The target, a DUF302 domain-containing protein from Catenuloplanes, ended in an arginine, whose positive side chain lay at the tip of an acidic tail. This residue and a nearby surface of loops and helix formed the site addressed by a 121-residue nanobody. All structures and binding effects described here, however plausible, were computed rather than measured.

Target sequence: MSATARHLAFALQALGETTNDVAEFLTAGGWTGLRSDGRACPIAIYLSSVVPNISDVYVTPYELVVVTADGEEIDTVLPVGPSDFVSAFDDGAYDDLAAVITDEFGEVTDDLER

Starting nanobody: EVQLVESGGGTVQPGGSLRLSCEVSGTFPRIFEMGWDRQAPGKQRELVATISGLVYKKYADSVKGRFAISRDKDKNTVYLEMNNLKPEDTAVYYCDVLTYNFVLRVFIRSWGQGTQVTVSS

The two are predicted to dock like this:
Amino acid sequence: MSATARHLAFALQALGETTNDVAEFLTAGGWTGLRSDGRACPIAIYLSSVVPNISDVYVTPYELVVVTADGEEIDTVLPVGPSDFVSAFDDGAYDDLAAVITDEFGEVTDDLER
Amino acid sequence: EVQLVESGGGTVQPGGSLRLSCEVSGTFPRIFEMGWDRQAPGKQRELVATISGLVYKKYADSVKGRFAISRDKDKNTVYLEMNNLKPEDTAVYYCDVLTYNFVLRVFIRSWGQGTQVTVSS
């Protein structure tokens, strides 16, 4: 197991065991994100910020894929708490963790269907 | 603050090829997505292709198999290889990038000025 994989496992465990524990952790750290966007959900933003050398991250309720700056790809399963959080967040829960997309002038924009 | 500079547009005959480039510069914490949109006269802007990181690519159905998006591993440059071009590909092509501002806690999508692609017989 690489050093990055160990850091990733530790960072995932720190999120907590229940949906509410995960949400409280993310709120306390200010980790906001986009709904229904595995590259940019609150957990993706958190992991990108606390695990060193991440080039890319993709989070669904069932899968976490991380690509490191060295080109290592880590494909693993989310723990139950984080998984349940992603599902609830994508269904509309925890609005205070939802970020918006703006243009360069700060105006909220509708993103193109992605 | 980001700046996007597109290049590689032009006029070609049907069946021809073009390669668009977009260099992203400026101050930004992290790029989450790079991509290409296009807008033909009288039509809505539409997504053409996106790349997240180095591996996650998406294409509009109308360009699958003909267009290929890529980026340099060590540079913030994204490319669009366009092959077997058709008159309906005529449009202004815009580079875009998605970044995140940790202070404001918002995502910012930025577009370039666009480069014209014209496919005419």
């Amino acid at each position: 197991m690489s050093a990055t994989a160990r850091h990733l496992a530790f960072a995932l465990q720190a999120l907590g065991e229940t949906t509410n524990d995960v949400a409280e952790f993310l709120t306390a750290g200010g980790w906001t994100g986009l709904r229904s966007d595995g590259r940019a959900c609150p957990i993706a933003i958190y992991l990108s910020s606390v695990v060193p050398n991440i080039s890319d991250v993709y989070v669904t309720p069932y899968e976490l894929v991380v690509v490191t700056a060295d080109g290592e790809e880590i494909d693993t399963v989310l723990p139950v708490g984080p998984s349940d959080f992603v599902s609830a967040f994508d269904d509309g829960a925890y609005d205070d963790l939802a970020a918006v997309i703006t243009d360069e002038f700060g105006e909220v924009t509708d993103d193109l269907e992605r | 603050e980001v700046q996007l500079v597109e290049s590689g547009g032009g006029t070609v005959q049907p069946g021809g090829s073009l390669r668009l480039s977009c260099e992203v510069s400026g101050t930004f914490p992290r790029i989450f997505e790079m991509g290409w949109d296009r807008q033909a006269p009288g039509k809505q802007r539409e997504l053409v292709a996106t790349i997240s990181g180095l591996v996650y690519k998406k294409y509009a159905d109308s360009v699958k198999g003909r267009f290929a998006i890529s980026r340099d591993k060590d540079k913030n440059t994204v490319y669009l290889e366009m092959n077997n071009l058709k008159p309906e590909d005529t449009a202004v092509y815009y580079c875009d990038v998605l970044t995140y501002n940790f202070v404001l806690r918002v995502f910012i999508r930025s577009w370039g000025q666009g480069t014209q692609v014209t496919v005419s017989s």

Residues were numbered sequentially along each chain, not by an antibody scheme. Every mutation was in the binder, and each design was compared with its parent, the best design up to that point.

R30Y replaced a CDR1 arginine that hydrogen-bonded to and packed against target S48. It was predicted to benefit binding and became the parent. Tyrosine kept both interactions, while binder F32 moved from target I45 toward R39 and A40, and binder V55 gained a backbone hydrogen bond to target D56. An uncharged side chain may have sat more comfortably against this helix.

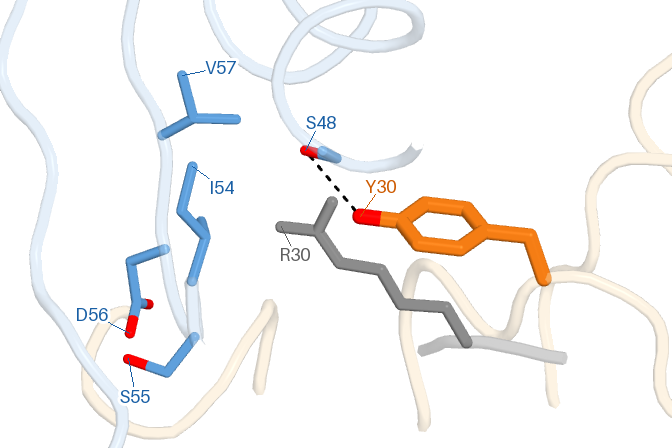
R30Y beside target S48 and D56, with the old side chain in gray, the new one in orange and target residues in blue. Only one of the repeated predictions is pictured each time, with dashes for its possible hydrogen bonds; the description keeps to bonds found in a majority of the models.

E33R+Y56D+R105Q altered all three CDRs. E33 had formed salt bridges with target R39 and R114, Y56 had rested on target D56, and R105 had touched target G30 and T32. Predicted binding was indistinguishable from that of the parent, which was retained. In a shifted pose, R33 paired with target D37 and D111, the new aspartate with target R39, and Q105 with the target backbone at G29 and G30. These gains may have offset the loss of framework contacts with target R114.

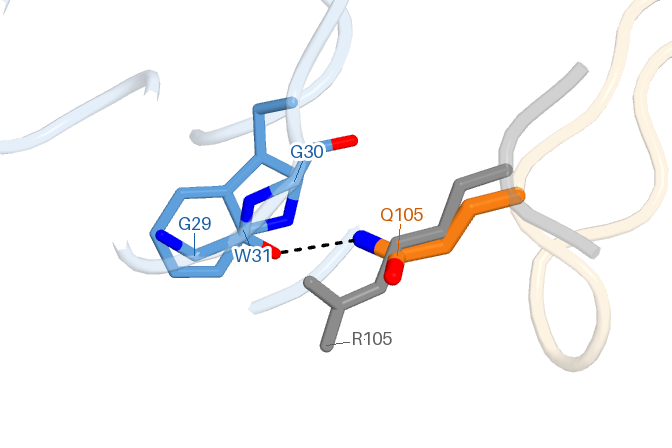
R105Q near target G29, G30 and W31, with the old binder laid onto the new pose.

D96G removed a CDR3 aspartate that formed a salt bridge with target R114. Predicted binding went up, and the mutation was carried forward. Glycine made no stable contact, but binder W111 now packed against R114, and binder K73 reached the backbone of target A69. Removing the side chain possibly let the arginine settle against the tryptophan, while binder D37 still supplied a countercharge.

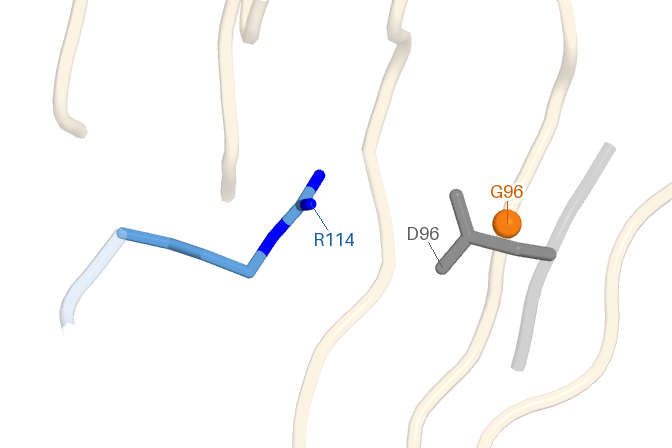
D96G beside target R114.

E33R+R105Q+F107L came next. In this parent E33 had no persistent contact, R105 lay on target G30 and T32, and F107 nestled among target G33, L34, A40, I45, A99 and I101. The combination was a large predicted loss for binding. No reliable pose emerged, so neither the contacts nor the responsible mutation could be identified.

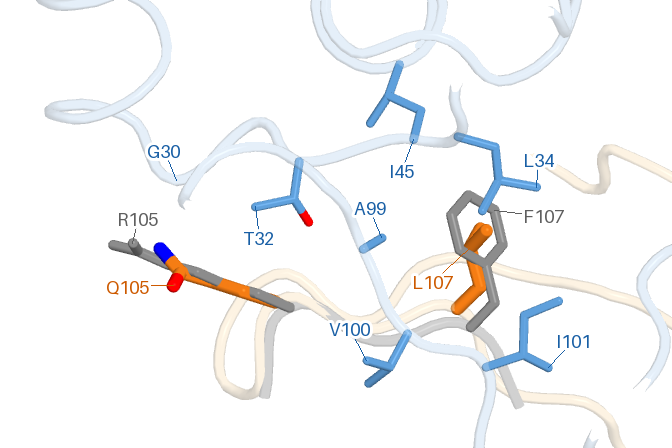
F107L and R105Q near target G30, T32, L34, I45 and I101.

E33R alone reversed the charge of that unengaged glutamate. Relative to the parent, it was likely detrimental to binding. The arginine formed a salt bridge with target D37 and touched target R114, but binder K58 lost its hydrogen bond to the R114 backbone. Positive charge near target R39 and R114 may have been costly unless accompanied by other changes, as in the earlier design containing Y56D.

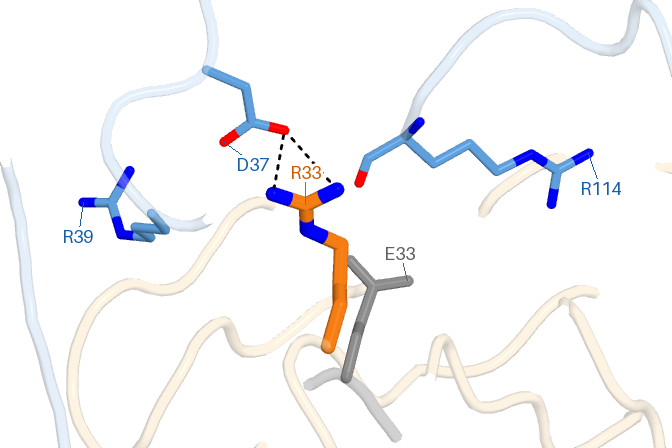
E33R among target D37, R39 and R114.

V106R changed a CDR3 valine lying against target V100 and T102. The model placed its binding level with the parent's, and it was not adopted. Arginine touched the same residues, suggesting that its aliphatic stem could stand in for valine while the charge stayed in solvent.

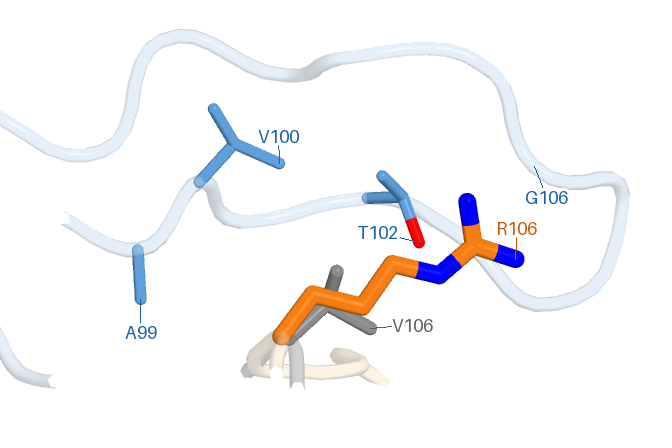
V106R beside target V100 and T102.

F107L alone exchanged the ring in the pocket around target L34, I45 and I101 for a smaller hydrophobic group. Predicted binding went down. Leucine preserved the backbone hydrogen bonds to target V100 and T102 and still touched L34 and I101, but no longer reached G33, A40, I45 or A99. Its shape apparently suited the pocket less well.

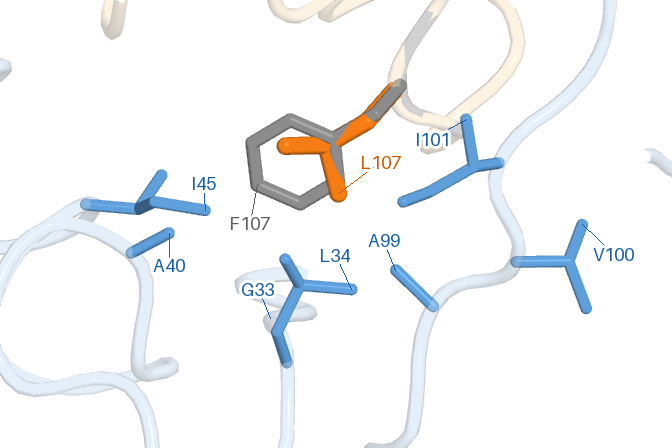
F107L among target G33, L34, A40, I45, A99 and I101.

L54I modified a CDR2 leucine that packed on target S55 and made a backbone hydrogen bond to target D56. It was binding-neutral in the prediction, and the parent stood. Isoleucine reproduced both interactions, so the branching of this hydrophobic side chain seemed unimportant.

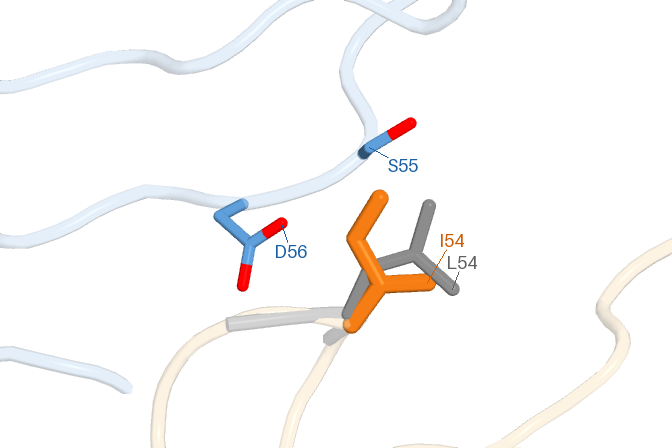
L54I beside target S55 and D56.

R109K shortened a CDR3 residue that bonded backbone to backbone with target T102 and formed a salt bridge with target D111, close to the like charge of target R114. The change was predicted to be detrimental to binding. Lysine kept the backbone bond and the salt bridge, yet binder D37, L47 and K58 all lost their hold on R114. The flat guanidinium group may have helped position the target's tail in a way that charge alone could not.

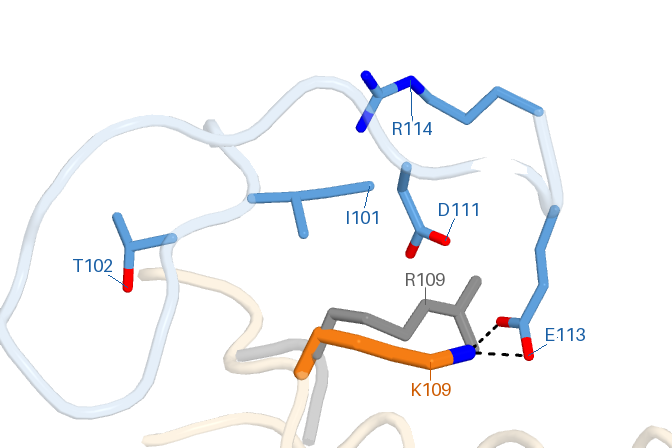
R109K near target T102, D111 and R114.

L54D put an acid in place of the leucine adjoining target S55 and D56. This design was computed to bind more loosely than the parent. The aspartate made no lasting contact, and neighbouring binder V55 also let go of target D56. Since isoleucine had been tolerated, lost hydrophobic packing or repulsion from D56 was a reasonable explanation.

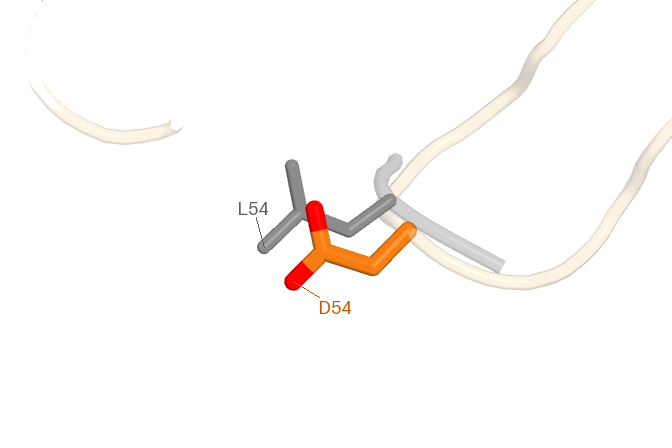
L54D, with the old binder laid onto the new pose and no target residue close enough to be drawn.

Y30R+Y56V+K58Y restored the original CDR1 arginine and changed CDR2. Y30 had engaged target S48, Y56 had packed on target R39, D56 and Y58, and K58 had bonded to the backbone of target R114. Modelled binding fell. R30 kept the hydrogen bond to S48 without the packing, and neither new CDR2 residue held a contact. New interactions with target D37 and R39 apparently did not compensate, although the loss could not be assigned to any one mutation.

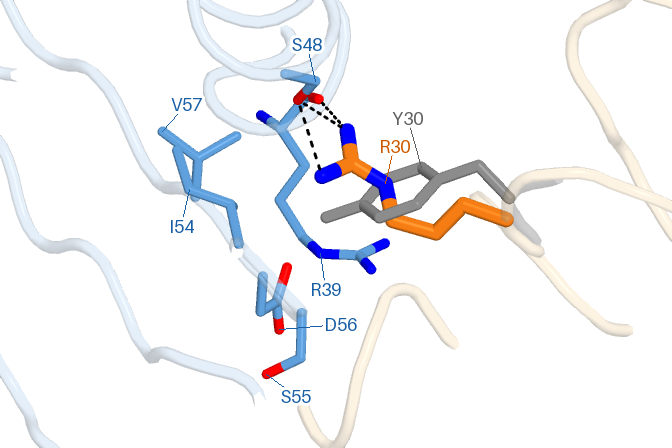
Y30R near target R39, S48 and D56, with the old binder laid onto the new pose.

F107D introduced a carboxylate where the ring had lain against target L34, I45 and I101. It was a large loss for predicted binding, and the complex could not be modelled with confidence. Burying a charge among nonpolar side chains would be expected to carry a heavy desolvation cost.

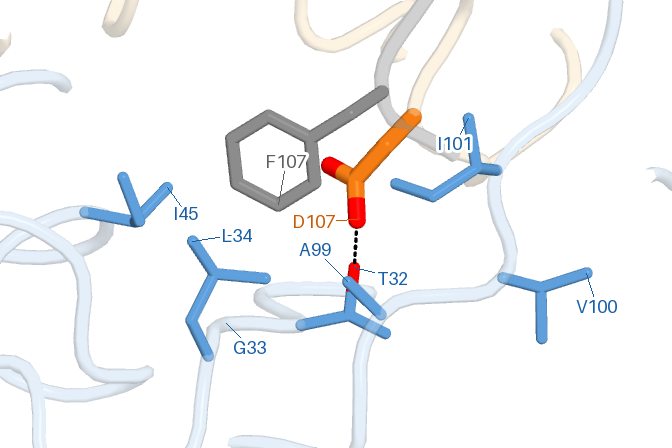
F107D near target L34, I45, A99 and I101.

Y30L replaced the tyrosine that packed against and hydrogen-bonded to target S48. It was likely neutral for binding, and tyrosine was kept. Leucine retained only the packing. Together with the arginine variants, this suggested that an uncharged surface against S48 mattered more than the hydrogen bond.

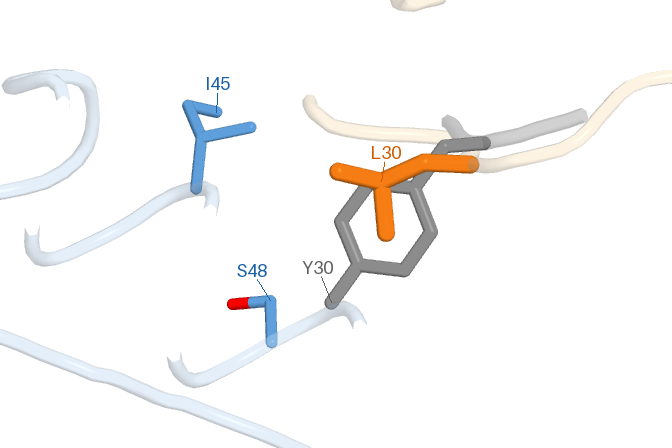
Y30L beside target I45 and S48.

V106L+F107L+I108T rewrote a continuous stretch of CDR3. V106 had lain on target V100 and T102, F107 had filled the pocket, and I108 had only grazed target T102, D103 and E104. Predicted binding was far looser than the parent's, with no dependable pose. F107L alone had produced a smaller predicted loss, so the flanking mutations probably added to it, though their shares were unresolved.

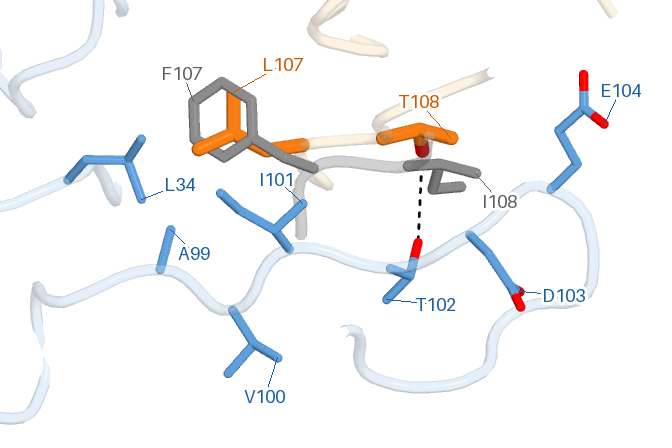
F107L and I108T near target L34, I101, T102, D103 and E104.

I108F enlarged the isoleucine that brushed target T102, D103 and E104. Computed binding dropped sharply. The ring packed on T102, and binder S110 lost contact with target E104, but these small changes did not explain so large an effect. A β-branched residue may have helped hold CDR3 in the extended shape needed for backbone pairing.

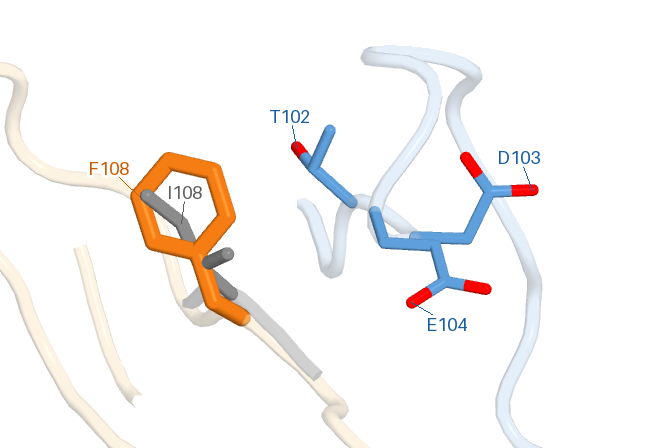
I108F beside target T102, D103 and E104.

S110R replaced a serine resting on target E104. The prediction was binding-neutral, leaving the parent in place. Arginine did form a salt bridge with E104, but such a pair, if exposed to water, may barely repay the cost of desolvating and ordering its side chains.

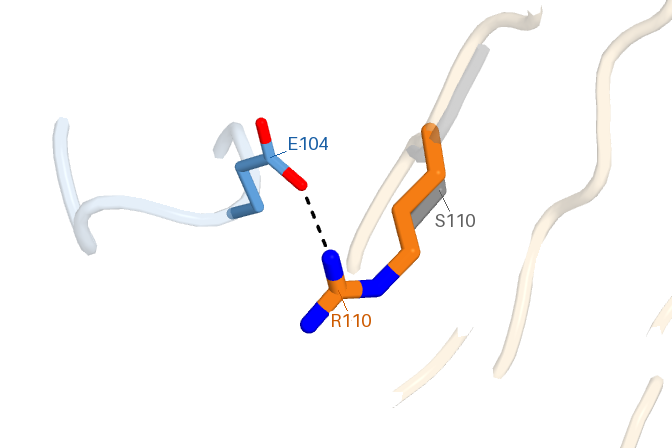
S110R beside target E104.

F107V placed a short, β-branched residue where the ring had spanned the pocket from target L34 to I45 and I101. It was predicted to be neutral for binding and was not carried forward. Like leucine, valine packed only on L34 and I101 and kept the backbone bonds, so pocket contacts did not explain why it fared better. Its preference for extended backbones may have helped, as may new contacts from binder Y30 and E33 to target R39 and from E33 to target R114.

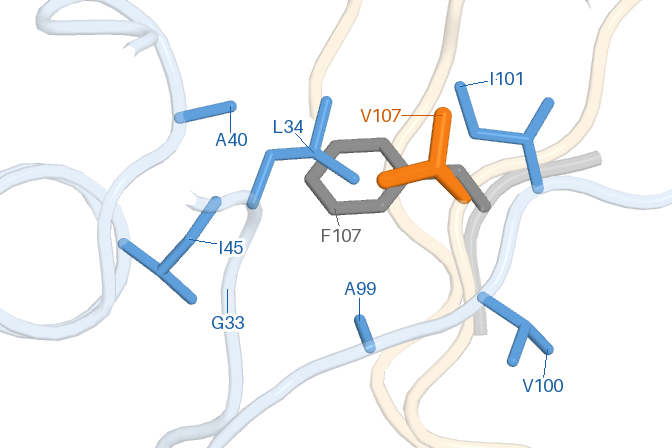
F107V among target L34, A40, I45 and I101.

F28D+F32L+F102R removed phenylalanines from CDR1 and CDR3. F28 had no regular contact, F32 lay on target I45, and F102 packed against target W31, I45 and S49. The design was predicted to bind more tightly and replaced the parent. D28 remained unengaged, L32 only skimmed target R39 and A40, and R102 hydrogen-bonded to the backbone of target S48. Binder E33 gained packing on target R39, and binder L98 on target I101, while L54 and V55 released target D56. The binder may have settled more favorably around the pocket, but no mutation could be credited individually.

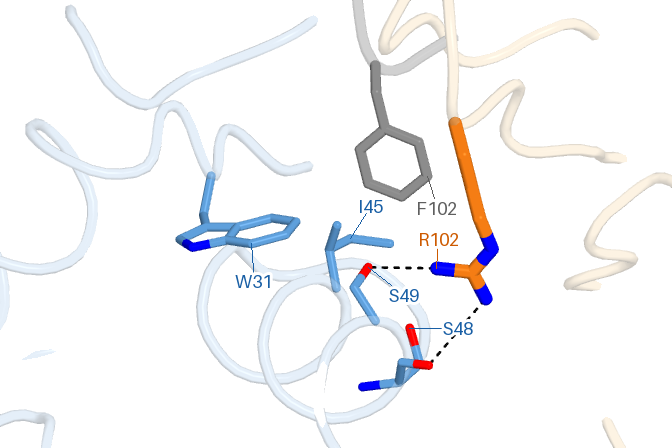
F102R near target W31, I45, S48 and S49.

This last design was the best overall. It carried F28D+R30Y+F32L+D96G+F102R and was predicted to bind far better than the starting nanobody, with a confidently modelled interface.

Final nanobody: EVQLVESGGGTVQPGGSLRLSCEVSGTDPYILEMGWDRQAPGKQRELVATISGLVYKKYADSVKGRFAISRDKDKNTVYLEMNNLKPEDTAVYYCGVLTYNRVLRVFIRSWGQGTQVTVSS

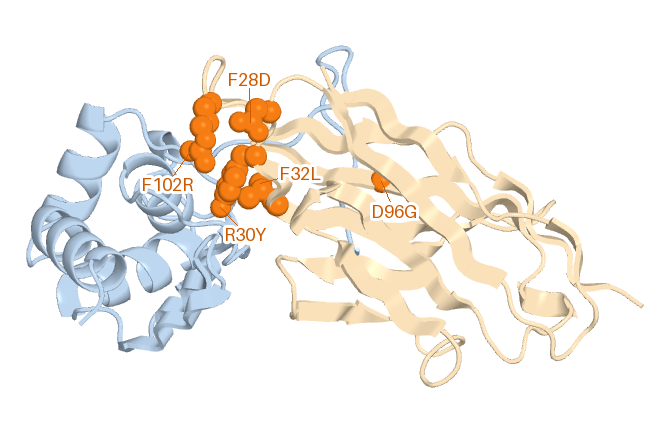
The final complex, with the target in pale blue, the binder in pale orange and side chains that differ from the start as orange spheres.

The predictions favored a binder whose CDR3 paired with the target backbone around T102 and placed a hydrophobic residue at position 107, against target L34 and I101. Phenylalanine filled that pocket most fully and valine was tolerated, whereas leucine was unfavorable and aspartate much more so. Beside it, isoleucine was strongly preferred to phenylalanine at 108, and arginine to lysine at 109, opposite target D111. Target R114 was best accommodated by binder D37, L47, K58 and W111, with glycine rather than aspartate at 96.

Elsewhere, the predictions favored an uncharged packing residue at binder position 30 against target S48, and glutamate over arginine at 33 near target R39. Position 54 suited a hydrophobic residue rather than an acid, while D28, L32 and R102 were supported only as a set. Arginine at 106 or 110 brought no predicted benefit, and in general an added salt bridge was a poor guide to improvement at this site.